Biochemist: What is the target, and where does the binder sit?

Structural biologist: It is 2-oxo-4-hydroxy-4-carboxy-5-ureidoimidazoline decarboxylase from Planotetraspora. A nanobody sits on a mostly helical patch with acidic side chains, small hydrophobic ones and an arginine. Every structure and binding outcome here is a computed prediction, not a measurement.

Biochemist: The target sequence is: MRELSQEDLRSCCASTAWVSAVARRGPYRDLAGLIDAGEAAIAGLSWADVAEALSAHPRIGERRAGDGKEAAWSRSEQSGTATAGQAVLDAIRDGNAAYEERFGHVYLVCATGRSAEEMLVFLRERLAGDEESERKIVREELTAIVKLRLAKLWEGR

The starting nanobody is: QVQLQESGGGLVQAGGSLRLSCAASGSILSIATMDWDRQAPGKQRELVATINSRGDTDYADSVKGRFTISRDNAKNTVYLQMNSLKPEDTAVYYCNALLKNEGGKYTFYWGQGTQVTVSS

Modelled complex:
Amino acid sequence: MRELSQEDLRSCCASTAWVSAVARRGPYRDLAGLIDAGEAAIAGLSWADVAEALSAHPRIGERRAGDGKEAAWSRSEQSGTATAGQAVLDAIRDGNAAYEERFGHVYLVCATGRSAEEMLVFLRERLAGDEESERKIVREELTAIVKLRLAKLWEGR
Amino acid sequence: QVQLQESGGGLVQAGGSLRLSCAASGSILSIATMDWDRQAPGKQRELVATINSRGDTDYADSVKGRFTISRDNAKNTVYLQMNSLKPEDTAVYYCNALLKNEGGKYTFYWGQGTQVTVSS
């Protein structure tokens, strides 16, 4: 059984409601149980709670500064942008601005295992979608990010 | 009110060439990025080529050296010159653009697509 600090949980997801829900189900016997709790907690969030989580995420193409776990994880997660050409990076930057103007929050995408070109295509497809469909995709992407971070947290303890 | 219209698709023999055009019409203040994507049946849409307002270009590896993207800002038109075509290039090709309309917001627009079929 492992007890996880609220600070460590917040590094995985910045929603206060999410952190509280996952902490209440602790301690955890294994990573599978932690992942299940993390997923269930995201499914139960209000949109305001999801928006809180999003406020901690940088735009794709921006580097998170700092020495904390979350900042290092963010930089590693975006490694696929390191080899992108200038036209693709500029398209992502301009697309982020348009996305934020329309939806009121950052474009959230799980960058692990995806190229900058793939993330640009996803951005354009999602920018064309309606708000209800986009909110569903945001939860899916947040869940993917959180699951990867919970695995990292589990192994680094 | 803003519309993108692709043209230039069709059936061509392997090794042949096609030139796609995409004209943006309507009340347009500025165009930031214009792109060509493609989608083959049962596959995900993929970026083919992109061009920004400064004229920088990037290409998918699968088309680099064979395809050339260009834009004519006076006509609000983007082109895709496709040379040395292969059967694997068969897809619906979509033009898309990020542009600022008369309302002052950047909005993303898609064309309806044009079919390119490359026979062996």

Numbering is sequential along each chain, with no antibody scheme. Edits are always to the binder, and the parent is the best design so far.

Take D35A+D56R+L98F. D35 in CDR1 forms a salt bridge with target R124, D56 in CDR2 lies near the like charge of target D90, and L98 in CDR3 rests against target D94. Does this mutant hold on any differently?

Structural biologist: Yes, it is predicted to lose hold badly. No reliable pose emerges, so there are no new contacts to read, and the blame cannot be divided among the edits.

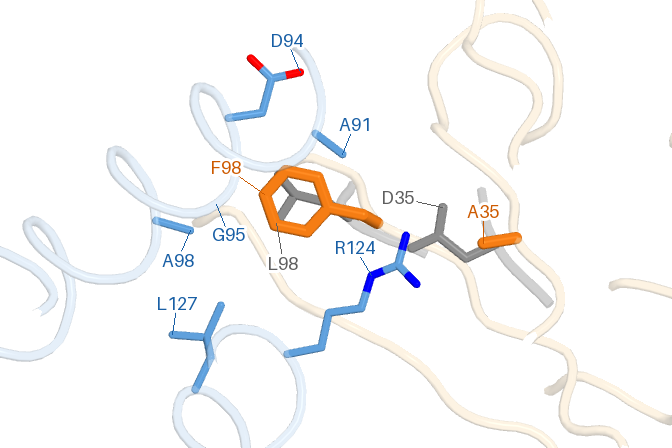
L98F and D35A near target D94 and R124, with old side chains in gray, new ones in orange and target residues in blue. Only one of the repeated predictions is pictured each time, with dashes for its possible hydrogen bonds; the description keeps to bonds found in a majority of the models.

Biochemist: N52 in CDR2 hydrogen-bonds to target D90. With N52D, is the complex more or less stable?

Structural biologist: Much less stable, by prediction, and the binder has no trustworthy placement. Aspartate keeps roughly the shape of asparagine but swaps a hydrogen-bond donor for a negative charge, which probably suits D90 poorly.

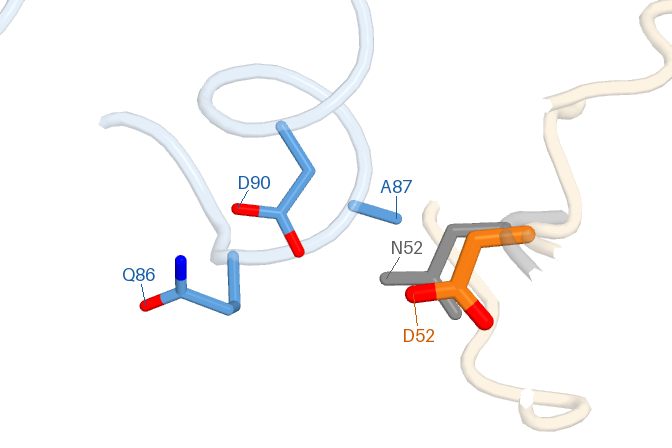
N52D laid onto the parent's pose, beside target Q86, A87 and D90.

Biochemist: Consider D58W+Y106I+F108E. D58 in CDR2 lies against target G85, A87 and V88 and hydrogen-bonds to the backbone of the latter two. In CDR3, Y106 grazes target A98 and E101, while F108 leans on target R124 and L127. Downgrade or upgrade?

Structural biologist: A large predicted downgrade, with no convincing docking. Removing backbone hydrogen bonds or a hydrophobic contact could each be costly, but this mutant cannot separate them.

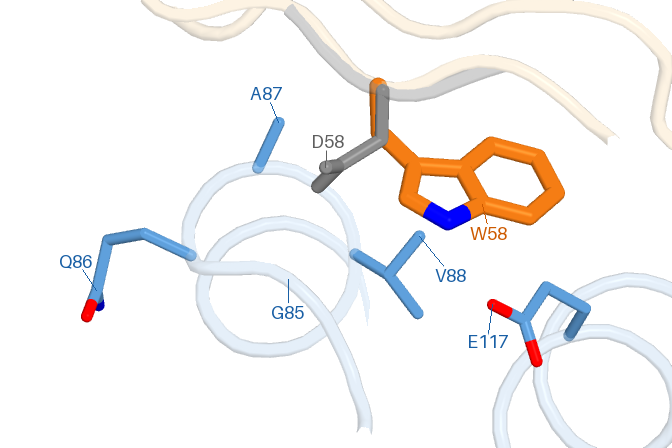
D58W laid onto the parent's pose, near target G85, A87, V88 and E117.

Biochemist: Weaker or stronger: the binder with D58Y alone, at that same contact with the target's backbone?

Structural biologist: Far weaker in the prediction, and the pose is again uncertain. So changing this position is enough by itself. The small carboxylate likely accepts hydrogen bonds from backbone NH groups at the start of the target helix, a fit that tyrosine cannot copy.

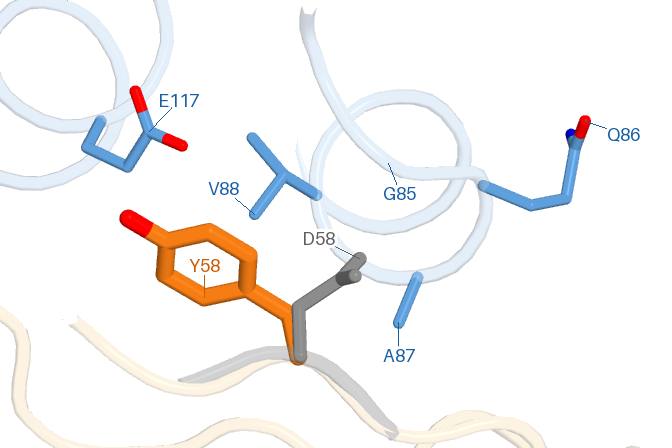
D58Y laid onto the parent's pose, near target G85, A87, V88 and E117.

Biochemist: D35S changes an aspartate that packs and pairs with target R124. Should it bind better or worse than the parent?

Structural biologist: It should bind better, according to the prediction, and becomes the parent. S35 hydrogen-bonds to R124, and binder K105 gains a salt bridge with target E101. The binder's framework D37 already pairs with R124, so a neutral hydroxyl may serve the arginine without the cost of burying another charge.

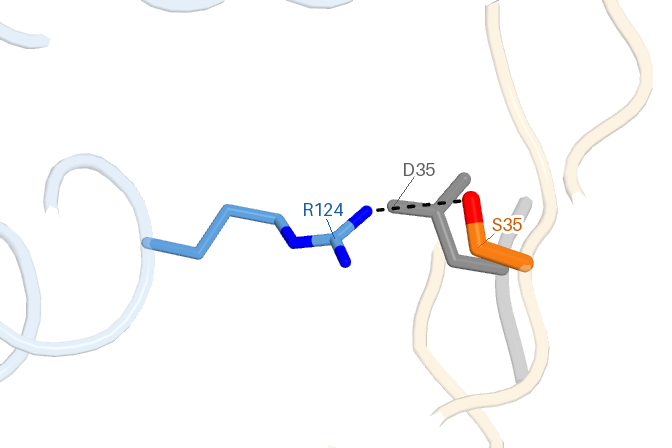
D35S beside target R124.

Biochemist: Rate D58H, again replacing the aspartate that grips the backbone of target A87 and V88: helps, hurts or neutral?

Structural biologist: It hurts predicted binding. H58 touches target V88 and E117 and hydrogen-bonds to E117, but the backbone bonds are gone. The new bond apparently does not make up for them.

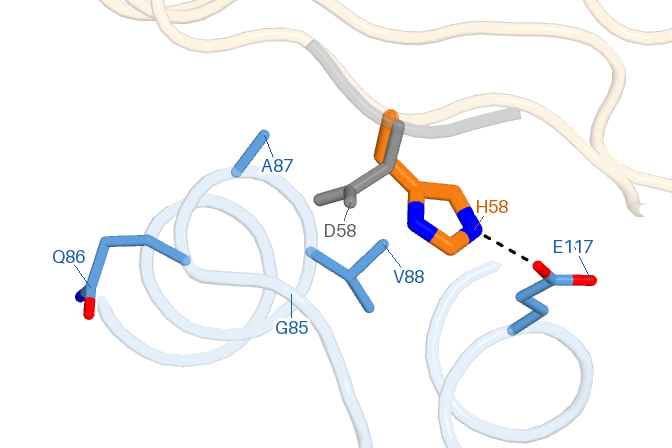
D58H among target G85, A87, V88 and E117.

Biochemist: S35Q+D58G+L98I alters the hydrogen bond to target R124, the backbone contact at target A87 and V88, and the packing against target D94. Does the hold change?

Structural biologist: Yes, the modelled hold is far poorer, with no dependable pose. Glycine has no side chain to make those backbone bonds, which fits the other results at 58, though either accompanying edit could contribute.

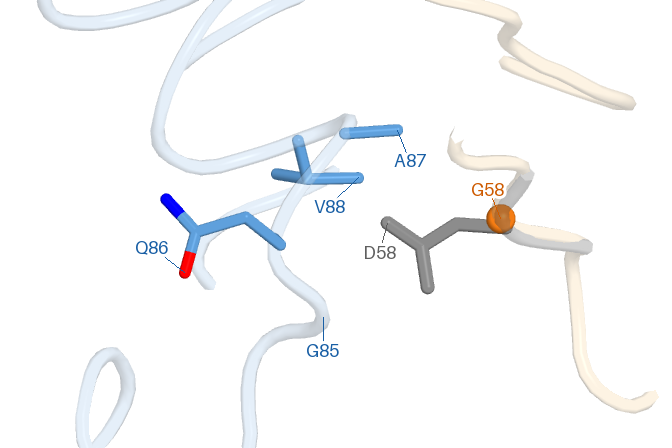
D58G laid onto the parent's pose, near target G85, Q86, A87 and V88.

Biochemist: If N52R replaces the asparagine bonded to target D90, is the complex more or less stable?

Structural biologist: Far less stable, as computed, and the binder finds no clear seat. An opposite charge is evidently not enough. Arginine may be too long here, and binder R54 already supplies a salt bridge to D90.

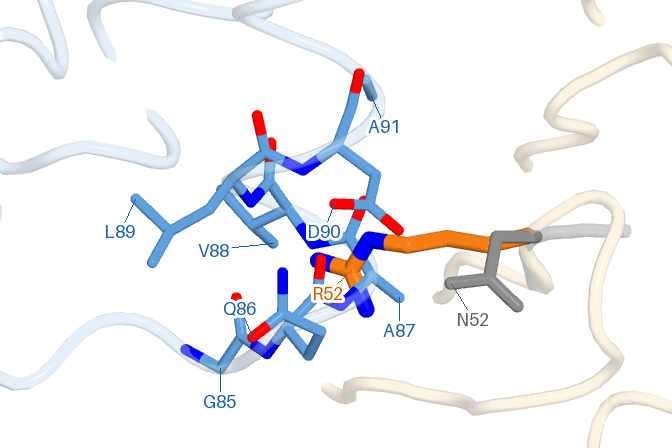
N52R laid onto the parent's pose, near target Q86, A87, D90 and A91.

Biochemist: In CDR3, L98 contacts target D94, K105 pairs with target E101, and Y106 brushes target A98. Is L98R+K105Y+Y106L a downgrade or an upgrade?

Structural biologist: A steep downgrade in predicted binding, without a credible pose. Tyrosine cannot keep the lysine's salt bridge, but with the whole set changed together, the cause stays open.

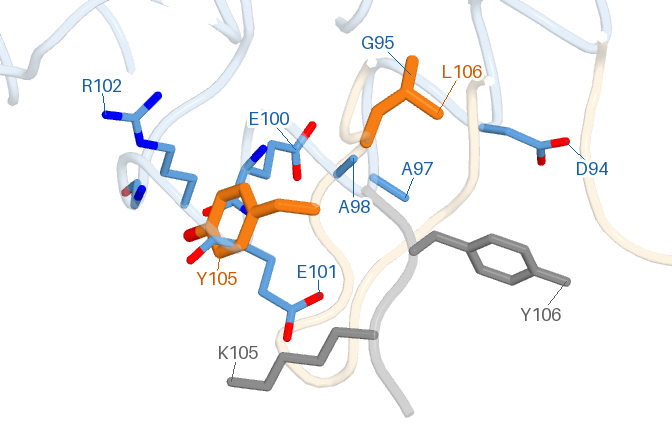
K105Y and Y106L laid onto the parent's pose, near target D94, A98 and E101.

Biochemist: A32 in CDR1 only just reaches target D94. Weaker or stronger with A32K?

Structural biologist: Stronger, by prediction, so A32K joins D35S in the parent. K32 lies along D94 and forms a salt bridge with it, plausibly because lysine brings both the reach and the charge that alanine lacks. The bridge from binder K105 to target E101 disappears, so that one seems dispensable.

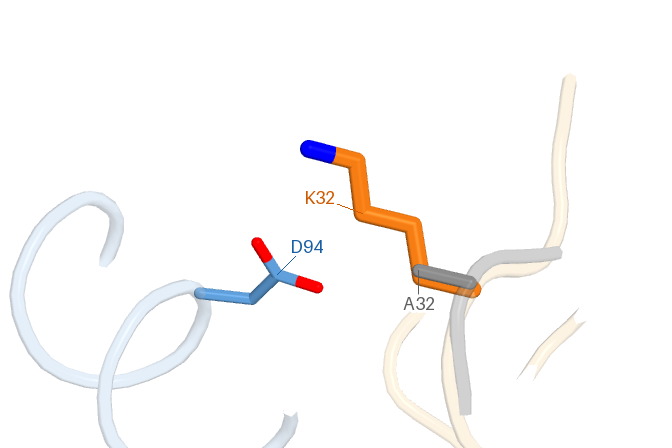
A32K beside target D94.

Biochemist: N52H is another substitution at the hydrogen bond to target D90. Should it bind better or worse?

Structural biologist: Worse than the parent, in the prediction. H52 touches D90 without the hydrogen bond. Binder T33 loses contact with target A91 and binder T50 with target V88, although the K105 bridge to target E101 returns. With aspartate, arginine and histidine all falling short, this spot seems to favor a compact, neutral donor.

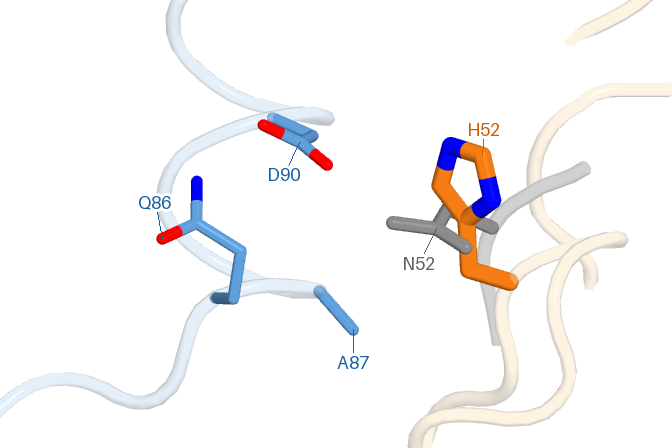
N52H beside target Q86, A87 and D90.

Biochemist: T50 in CDR2 sits against target A87 and V88. How do you rate T50Y?

Structural biologist: It hurts the computed binding greatly, and the pose shifts. Y50 contacts target D90 and A91, with hydrogen bonds to the D90 backbone and to D94. Binder L47 moves from target E117 to A87 and V88, binder T33 moves from target A91 to D94, and the K32 salt bridge breaks. The ring probably does not fit where threonine does, so its new bonds come at the expense of the surrounding interface.

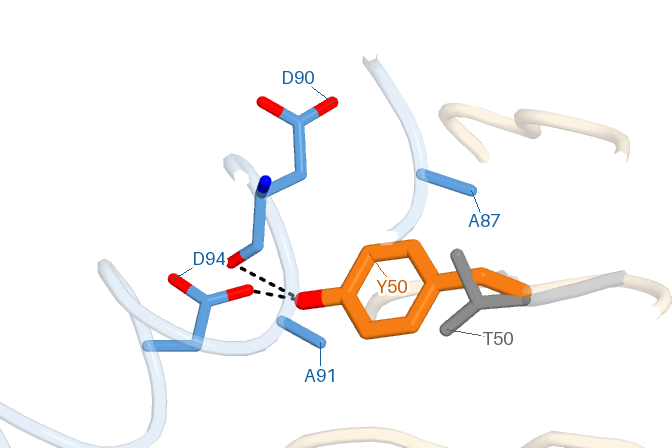
T50Y with the old binder laid onto the new pose, near target A87, D90, A91 and D94.

Biochemist: Take T33D+N96V+L98M. T33 in CDR1 contacts target A91. In CDR3, N96 packs against and hydrogen-bonds to target R124, and L98 meets target D94. Does the binder hold on differently?

Structural biologist: Yes, it is predicted to hold on better, and the whole set enters the parent. D33 only skims target A91 and R124. V96 still packs against R124 without the hydrogen bond, M98 stays on D94, and the binder's framework W110 adds a contact with target A128. Nonpolar packing may improve, but the contacts give no clear explanation, and no single edit can take the credit.

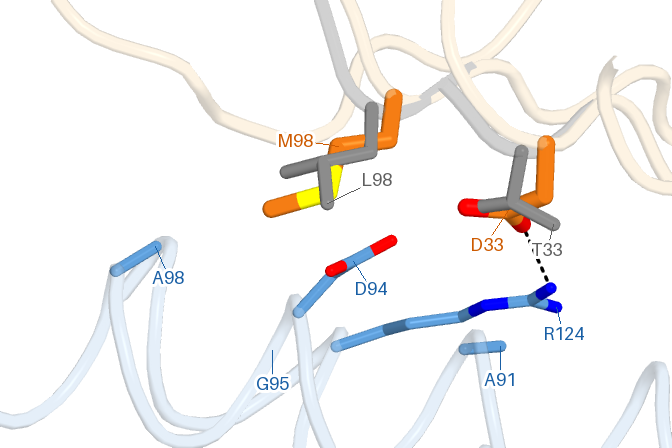
L98M and T33D near target A91, D94 and R124.

Biochemist: F108 now lies across target G95, R124 and L127. Is the complex more or less stable with F108D?

Structural biologist: The prediction is much less stable. The pose shifts, D108 pairs with target R25, outside the original site, and binder W110 loses target A128. The phenyl ring likely covers a nonpolar surface formed by the glycine, the leucine and the arginine's stalk, where a carboxylate is unwelcome. That would also fit the earlier mutant containing F108E.

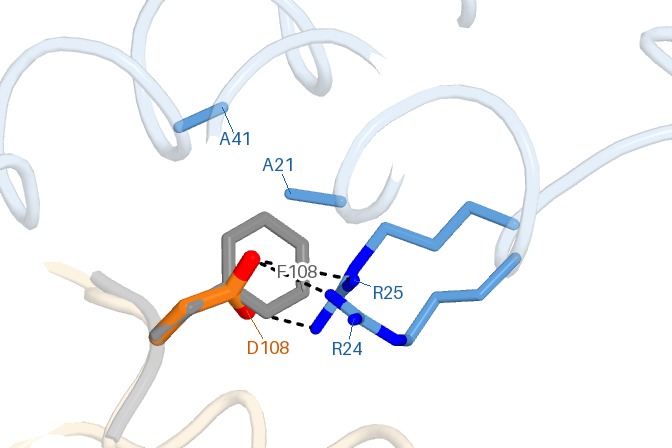
F108D with the old binder laid onto the new pose, near target A21, R24 and R25.

Biochemist: K32 packs against target D94 and forms a salt bridge with it. Is K32R a downgrade or an upgrade?

Structural biologist: Essentially a lateral move in predicted binding, so the parent keeps lysine. R32 makes the same contact and salt bridge, suggesting that either long, positive side chain will do.

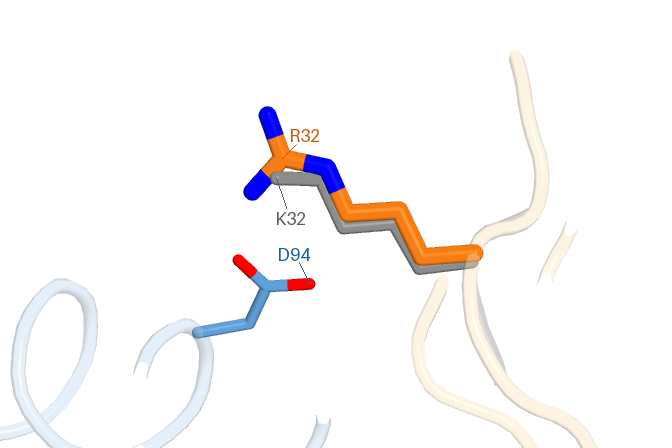
K32R beside target D94.

Biochemist: Which design comes out best overall?

Structural biologist: The one carrying A32K+T33D+D35S+N96V+L98M. It is predicted to bind far better than the starting nanobody, and its interface is modelled with confidence.

Its sequence is: QVQLQESGGGLVQAGGSLRLSCAASGSILSIKDMSWDRQAPGKQRELVATINSRGDTDYADSVKGRFTISRDNAKNTVYLQMNSLKPEDTAVYYCVAMLKNEGGKYTFYWGQGTQVTVSS

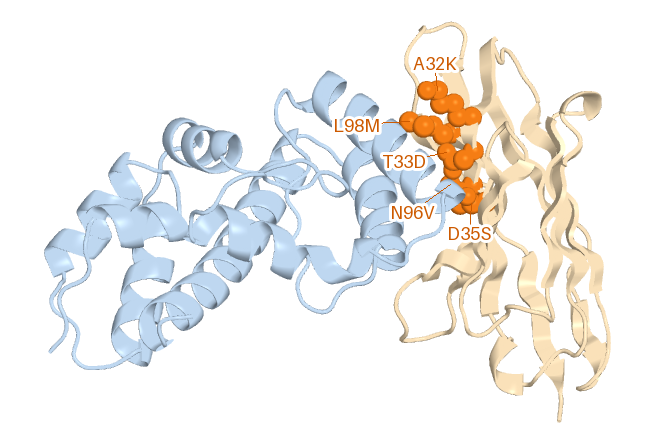
The whole final complex, with the target in pale blue, the binder in pale orange and side chains that differ from the start as orange spheres.

Biochemist: So what does this target want from a binder?

Structural biologist: Around target R124, the predictions favor serine over aspartate at binder 35, alongside the salt bridge from binder D37 and packing from V96, F108 and W110. Binder D33, V96 and M98 are supported only as a set. Target D94 suits a long positive side chain at binder 32, either lysine or arginine. The binder's framework R45 and L47 also touch target V121 and E117, though their importance is untested.

In CDR2, the predictions favor keeping D58 for the backbone of target A87 and V88, a small residue such as T50 against that same pair, and the neutral donor N52 beside R54 for target D90. They argue against rings at binder 50 or 58, charge or bulk at 52, and an acid at 108, even where the replacement makes a new hydrogen bond or salt bridge.